Side-chain swaps in a minibinder against a Brachionus glycosyl hydrolase

The target is a glycosyl hydrolase from Brachionus, possibly a single domain of it: MKLFFIYLIVVISLKLSNSCEPPDCDRLDCGTCGNACCSLEFLLQPDPNTLNIMISSLLHNGGPDDHYKFVTSSDLRPYNISCNFILQGIHTTLVKKYNDTLNFAIFPETSQKYFQSRMRAFSISQIGGAYCDEGQNYKNLIYLIKNLNVEYIENHVAGCEPTPRR

The starting minibinder: QRREYTDEELANMTLEEFIEFLKEEARRAGIDLNNPDDWFKPSSPPPPPSGGGSRSPLEYLFRFQFYKHLRKK

Co-folded model of the target and the binder:
């Protein structure tokens, strides 16, 4: 009995220390996960509905490296709010030990005529303690967006650096 | 009444229920969800003493998606 309780305590402690806390996994500023995340803003030529279809299709087809998966897309236009679409996908690293969560929020861009969408894109490792990801979360976003074959402008928001101390 | 939903509560919301939650949180924070720029307020890093400060509407949306699809069955 004592060995069983010790085993449970160790397992619970390992889970708490080895996972990104839920608030950190959904933070756009990379929370406590360090540089194992990337938040970018894009201006993109297509309108929001077209962009949502293009990204969703690319995720459904495995993305540029066949390691992307589509999770969900939600059309928010019926709810009388300015965010038009949210998307979620997953990228799995080659070792398949780490899934990175990809979140996208697509807004209409009305400050000028050419870029019709403003998108916040976010990639974060699902496992806490991913201190150095060699820029993987940045690559997850950029490889996907480049393969849309649309004109875009990239702006940095948070994270994306390969090494936090360098 | 309460300001923070548990993981289980979030995972059990419909999208419509979550949008109504989001509208109420935005109203309390003085955030206009019909203004695209307001979706990022307060997207600034929280100060260290208040670590768990208010989430922006966008952060709430991504939290909702995260738990909805990563919840154990």

All structures here are computer models, and every effect on binding is predicted from them rather than measured.

On this prediction, the binder swap Lys72Val would make binding no different, and the starting design remains the incumbent, the best design so far. Neither side chain at this helix 4 position keeps a steady contact with the target, which probably explains why the charge is dispensable.

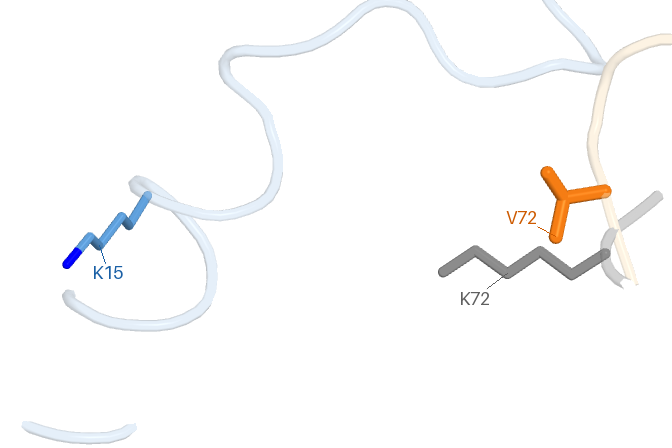
Lys72Val with target Lys15, showing the old side chain in gray, the new one in orange and the target in blue. Throughout, dashed lines are the polar contacts of just the one model drawn; some don't hold up in repeat predictions, and the text doesn't count them.

Variant Leu15Ala + Leu33Glu behaves in the model as a compromised binder. In helix 2, Ala15 still touches target Tyr79 but no longer reaches target Leu76. In the loop, Glu33 keeps the backbone hydrogen bonds to target Ser82 but gives up the packing against target Ile81. The binder also shifts, and its Trp39 leaves target Cys83. Lost nonpolar contact is a plausible cause, though the two swaps cannot be separated.

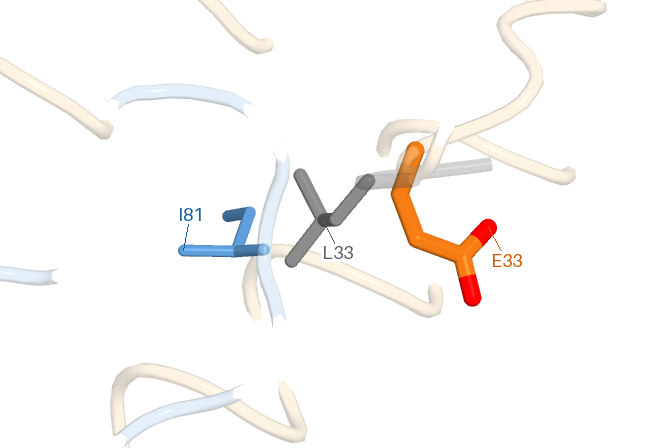
Leu33Glu with target Ile81.

Gly51Ser appears inconsequential for predicted binding and is not carried forward. This loop position has no lasting contact with the target as either glycine or serine.

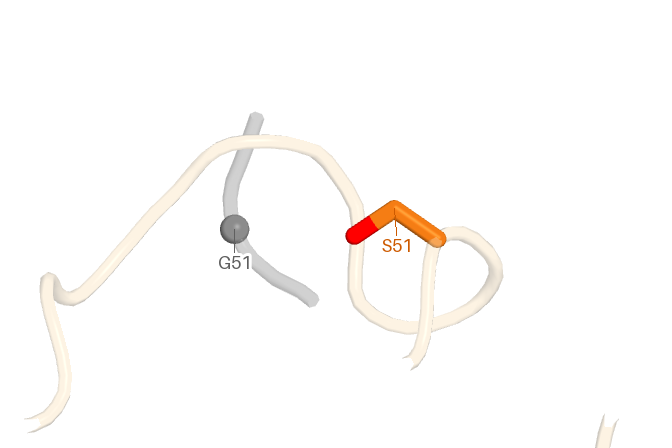
Gly51Ser, with the old binder laid onto the new pose and no target residue near enough to draw.

Leu33Phe + Leu61Ile is predicted to make binding much weaker. Phe33 retains both the packing against target Ile81 and the backbone hydrogen bonds to target Ser82. In helix 4, Ile61 holds target Ile86 but loses target Leu76. Both swaps preserve hydrophobic character, so shape may matter, but these modest contact changes do not explain so large a loss.

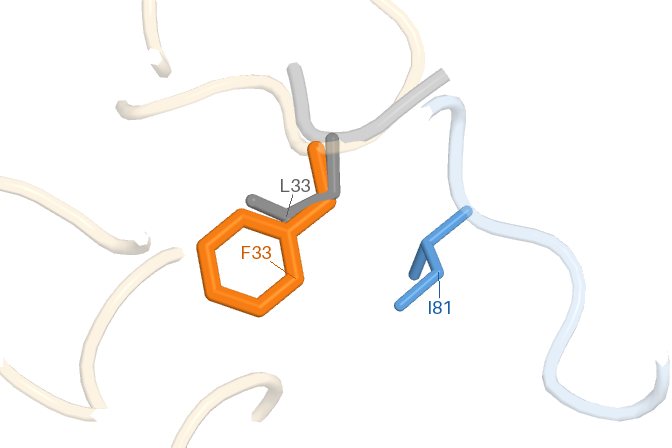
Leu33Phe with target Ile81.

Variant Glu16Asp + Leu33Glu is modelled as a severely compromised binder. The shorter Asp16 in helix 2 stays against target Tyr79 and adds a hydrogen bond to it, while Glu33 this time keeps leucine's contacts with target Ile81 and Ser82. The contacts alone do not account for the result. Placing a carboxylate against a nonpolar side chain may be costly, which would fit both Glu33 variants.

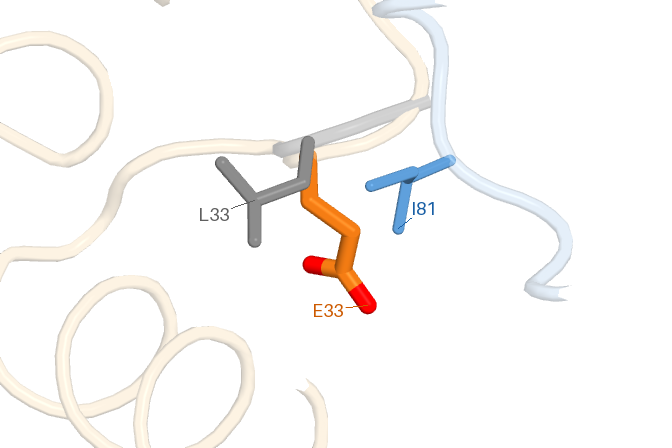
Leu33Glu beside target Ile81.

Ile19His appears strongly detrimental to predicted binding. Ile19 in helix 2 rests on target Tyr79, and histidine keeps that contact while adding a hydrogen bond to the tyrosine's backbone. However, the pose moves and its neighbours let go: binder Leu15 leaves target Leu76, and binder Glu16 and Lys23 lose their contacts with target Tyr79. A flat, polar ring seems to seat this helix less well than isoleucine does.

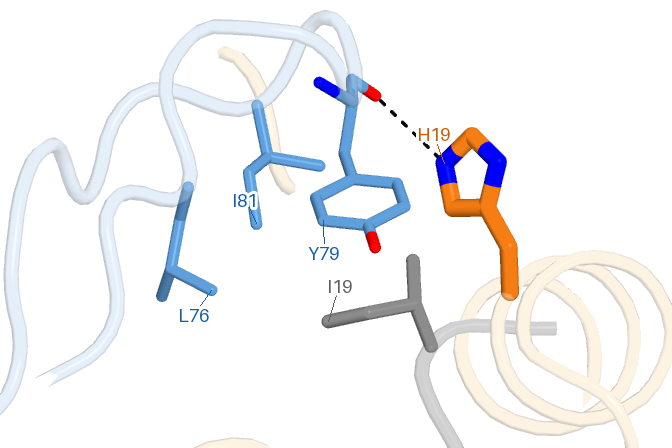
Ile19His with target Leu76, Tyr79 and Ile81.

On this prediction, Ile19Val + Leu58Arg would make binding weaker. Val19 still meets target Tyr79. Leu58 in helix 4 lies against target Leu28, Ala105 and Arg120, whereas Arg58 finds no steady partner, and the binder shifts. A positive charge is probably ill suited to a partly nonpolar patch bordered by another arginine, although the smaller valine may contribute too.

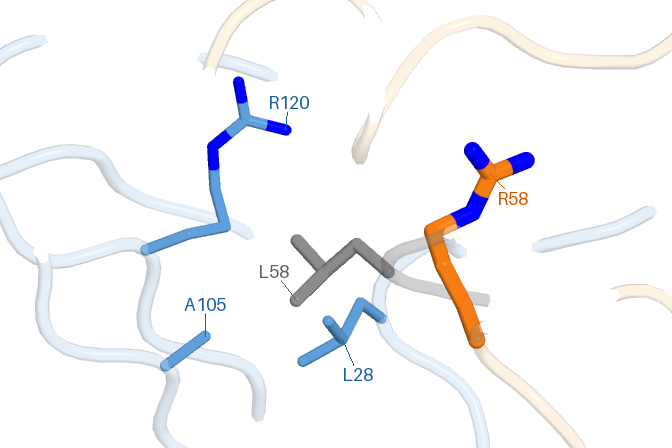
Leu58Arg with target Leu28, Ala105 and Arg120.

Variant Tyr67Phe behaves in the model as a binder equivalent to the incumbent and is not kept. Without its hydroxyl, this helix 4 ring loses contact with target Pro22, while the neighbouring binder Phe66 picks up target Gln88 and Thr101. Either the proline contact is worth little or gains elsewhere offset it.

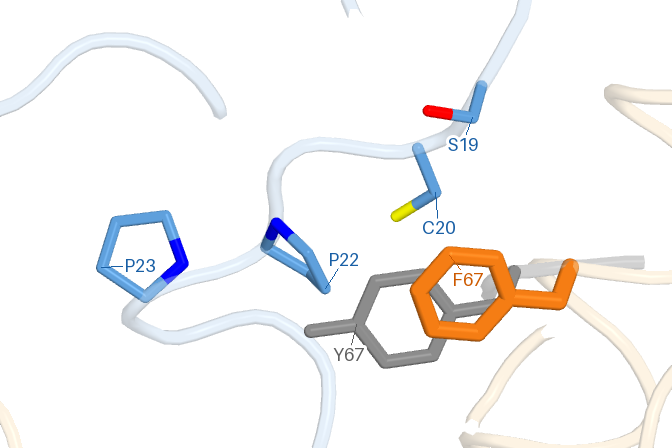
Tyr67Phe with target Ser19, Cys20, Pro22 and Pro23.

Lys23Leu + Leu33Tyr appears highly detrimental to computed binding. Lys23 in helix 2 donates a hydrogen bond to the backbone of target Tyr79, which a leucine side chain cannot do, and Leu23 only grazes target Ile81. Tyr33 preserves the backbone bonds to target Ser82 but no longer packs against Ile81. Each swap removes an interaction with the same target loop, so either could be responsible.

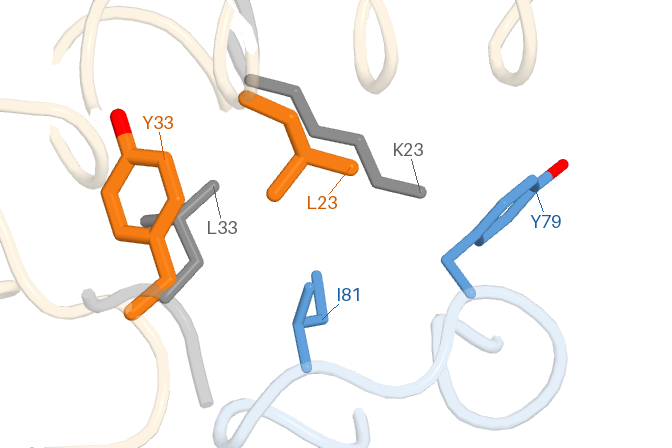
Leu33Tyr and Lys23Leu with target Tyr79 and Ile81.

Glu16Lys is expected to leave binding about the same, and the incumbent stands. Both side chains lie against target Tyr79. Tolerance of a charge reversal suggests that this contact relies on the methylene groups the two residues share.

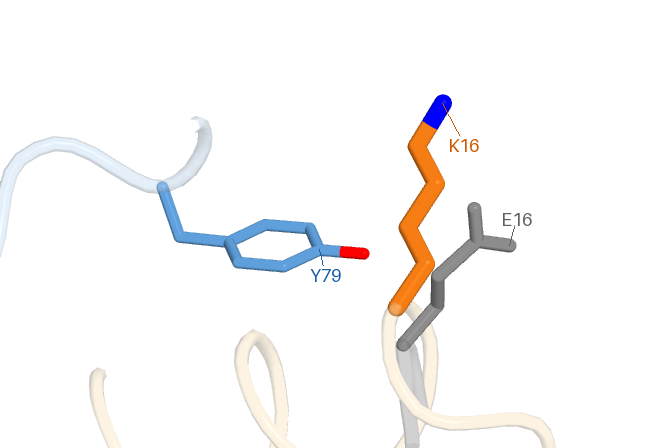
Glu16Lys with target Tyr79.

Variant Ile19Phe is modelled as a compromised binder. The ring keeps target Tyr79 and extends to target Ile81, but binder Leu15 loses target Leu76, as it does with histidine at position 19. Since phenylalanine is nonpolar, the inference is that ring shape or bulk disturbs the local fit even without polarity.

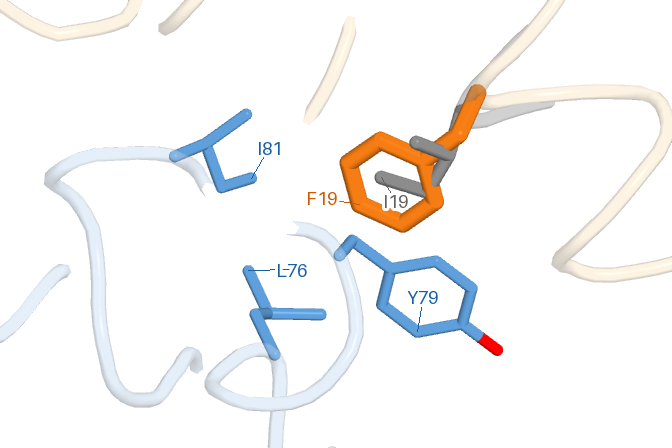
Ile19Phe with target Leu76, Tyr79 and Ile81.

Asn34Arg + Gln65Leu appears beneficial to predicted binding, and this variant becomes the incumbent. In the binder loop, Asn34 only brushes target Asn80, Ile81 and Ser82, whereas the longer Arg34 settles against Asn80. In helix 4, Leu65 gives up target Thr72 but keeps target Ile86 and Gln88, and binder Leu70 gains target Val71 and Gln88. Leucine is plausibly a better neighbour for Ile86 than a polar amide, but neither swap is tested alone and the credit remains shared.

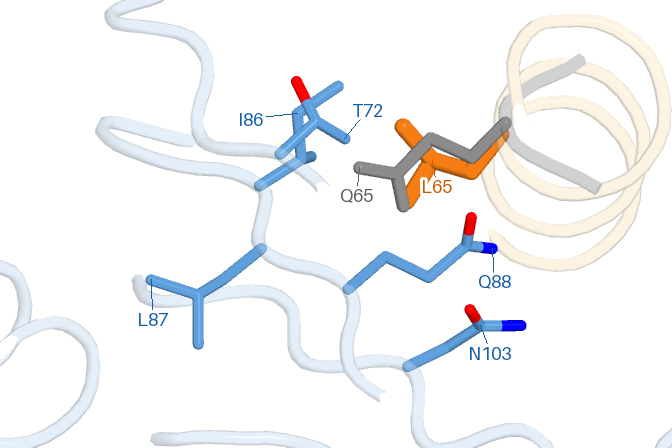
Gln65Leu with target Thr72, Ile86, Leu87, Gln88 and Asn103.

On this prediction, Leu61Phe + Leu65Glu would make binding weaker than that of the new incumbent. There Leu61 touches only target Ile86, and Phe61 adds target Leu76. Glu65, however, loses Ile86 and scarcely reaches target Gln88, while binder Leu70 comes away from target Val71, Gln88 and Ile90. A charge at position 65 probably suits this strand surface poorly, though a cost from the larger Phe61 cannot be excluded.

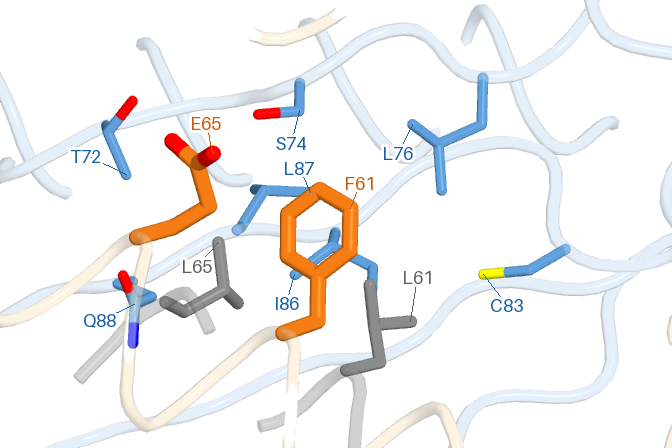
Leu65Glu and Leu61Phe with target residues including Leu76, Ile86 and Gln88.

Variant Phe66Tyr behaves in the model like the incumbent and is not adopted. The helix 4 ring stays on target Pro22 and exchanges target Cys25 for Pro23. The added hydroxyl makes no hydrogen bond to the target, so in this arrangement it seems to be accommodated without benefit.

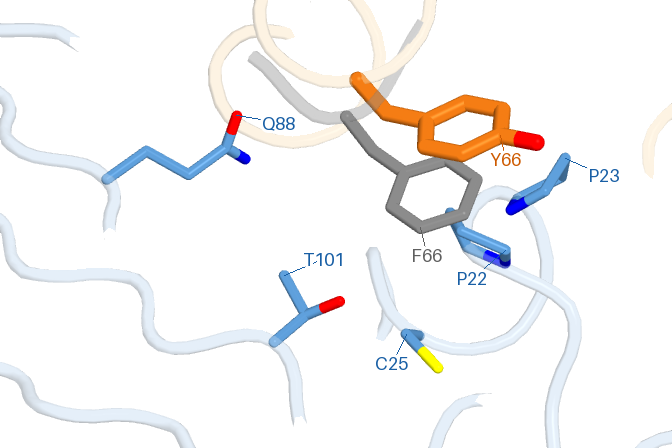
Phe66Tyr with target Pro22, Pro23, Cys25, Gln88 and Thr101.

Phe40Leu + Leu61Lys appears strongly detrimental to modelled binding. In helix 3, Leu40 keeps the contacts with target Phe107, Arg118 and Arg120 and adds a backbone hydrogen bond to Arg120. Lys61 loses target Ile86 and finds no replacement. The binder shifts, with its Leu15, Leu58 and Glu59 each shedding a contact. This pattern suggests that a charge is unwelcome at the nonpolar site of Leu61, but the loss of the Phe40 ring may also count.

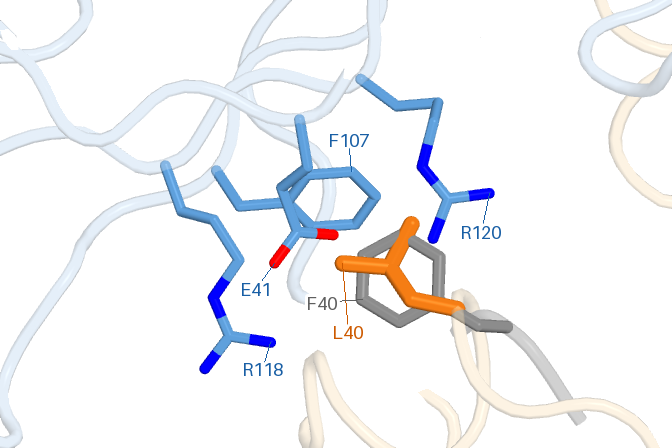
Phe40Leu with target Glu41, Phe107, Arg118 and Arg120.

Leu15His + Ile19Leu is predicted to make binding much weaker. Leu15 packs against target Leu76 and Tyr79, whereas the more polar His15 only skims target Ser74 and Tyr79. Leu19 remains on Tyr79, and binder Leu70 again leaves the target strands. Poorer hydrophobic packing by helix 2 is a reasonable inference, with the altered branching at position 19 possibly adding to it.

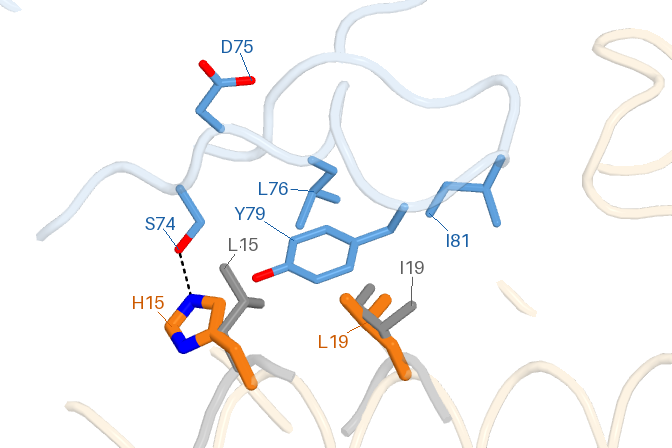
Leu15His and Ile19Leu with target residues including Ser74, Leu76 and Tyr79.

Variant Ile19Tyr is modelled as a severely compromised binder. Tyr19 keeps target Tyr79, reaches target Ile81 and forms a hydrogen bond with the backbone of target Asn80. Yet binder Lys23 loses its bond to the Tyr79 backbone, and binder Leu70 loses target Val71 and Gln88. As with histidine and phenylalanine, the ring gains contacts while a neighbour loses them. The two polar rings fare worst, perhaps because their new hydrogen bonds do not repay the cost of shedding water.

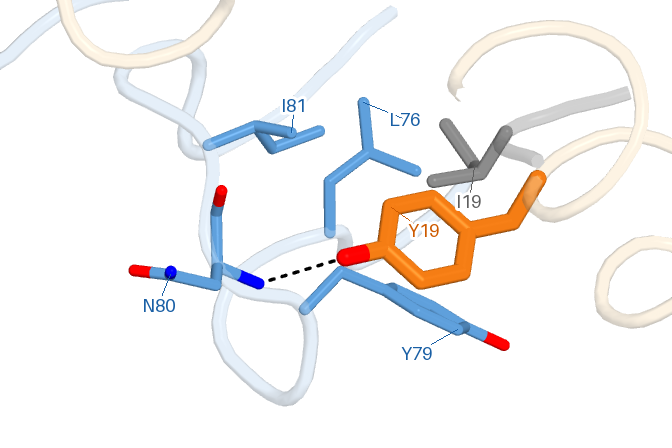
Ile19Tyr with target Leu76, Tyr79, Asn80 and Ile81.

His69Gln appears beneficial to predicted binding and joins Arg34 and Leu65 in the incumbent. His69 in helix 4 lies against target Val71 and Thr72. Gln69 instead packs against target Gln88 and Ile90 and forms hydrogen bonds with target Thr101 and Gln126. Along the same helix, binder Phe62 gains a backbone hydrogen bond to target Asn103, which binder Leu65 now touches too. The flexible amide, able both to donate and to accept hydrogen bonds, seems to suit this polar site well enough to outweigh losses such as binder Leu70 leaving Val71.

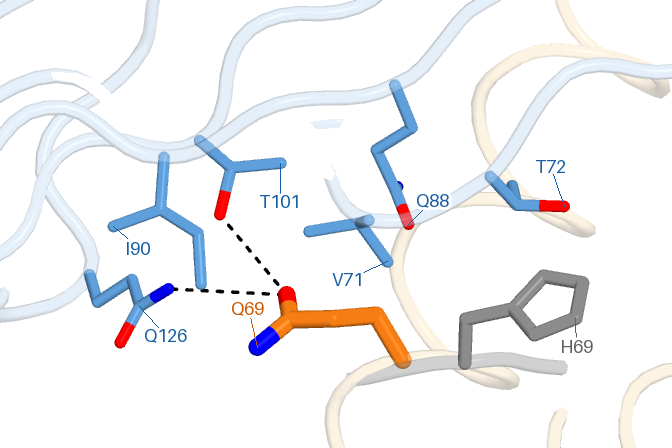
His69Gln with target Val71, Thr72, Gln88, Ile90, Thr101 and Gln126.

On this prediction, Leu65Gln + Phe66Tyr would make binding much weaker. Gln65 keeps target Ile86, touches target Thr72 and bonds to target Ser74, but loses target Asn103 and its own backbone hydrogen bond to target Gln88. Phe66 in this incumbent sits against target Cys25, Thr101 and Ile124, whereas Tyr66 merely brushes target Pro22 and Gln88, and the pose moves. The earlier neutrality of Phe66Tyr might implicate position 65, but the ring now has different surroundings, so either swap could be costly.

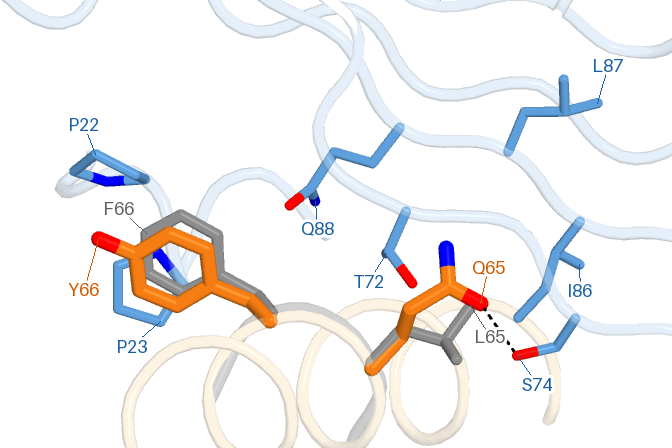
Phe66Tyr and Leu65Gln with target residues including Pro22, Thr72, Ser74, Ile86 and Gln88, with the old binder laid onto the new pose.

The best design overall is Asn34Arg + Gln65Leu + His69Gln, which has a confidently modelled interface and is predicted to bind better than the start: QRREYTDEELANMTLEEFIEFLKEEARRAGIDLRNPDDWFKPSSPPPPPSGGGSRSPLEYLFRFLFYKQLRKK

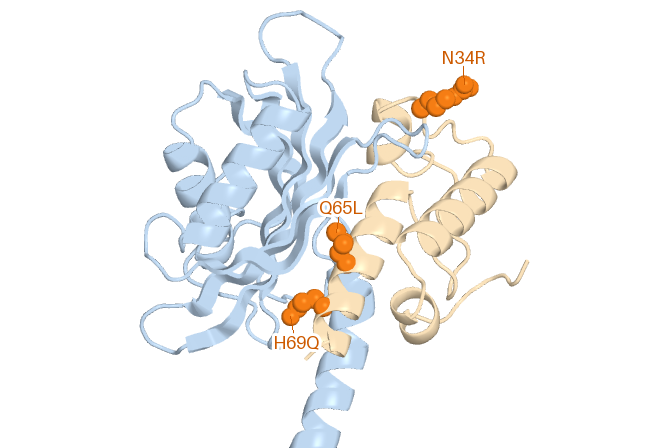
The final complex, with the target in pale blue, the binder in pale orange and the side chains that differ from the start as orange spheres.

The predictions favor a binder that lays a largely nonpolar helix 4 across the target's strands. Binder Leu58 covers target Leu28 and Arg120, binder Leu61 and Leu65 meet target Ile86, binder Phe62 spans target Asn103 to Ala105 and Phe122, and binder Phe66 reaches target Cys25 and Ile124. Polar side chains fit where they have partners, most clearly Gln69 with target Thr101 and Gln126, the only gain traced to a single swap. Binder Arg55 and Arg63 pair with target Asp26, and binder Asp37 with target Arg118, while binder Pro36, Trp39 and Phe40 gather around target Phe107. The value of these salt bridges and this cluster, like that of Phe62, is inferred from the models and not from isolated swaps.

Along the target loop from Leu76 to Ser82, the predictions favor aliphatic side chains at binder Leu15, Ile19 and Leu33, together with the hydrogen bond donor Lys23 and, as part of an improving pair, Arg34. They disfavor rings at position 19 even when these add contacts. Variants that put a charge at binder position 33, 58, 61 or 65, a ring at 33, or alanine or histidine at 15 also lose predicted binding, although each carries a second swap. The swaps tried alone at binder positions 16, 51, 67 and 72 make little predicted difference.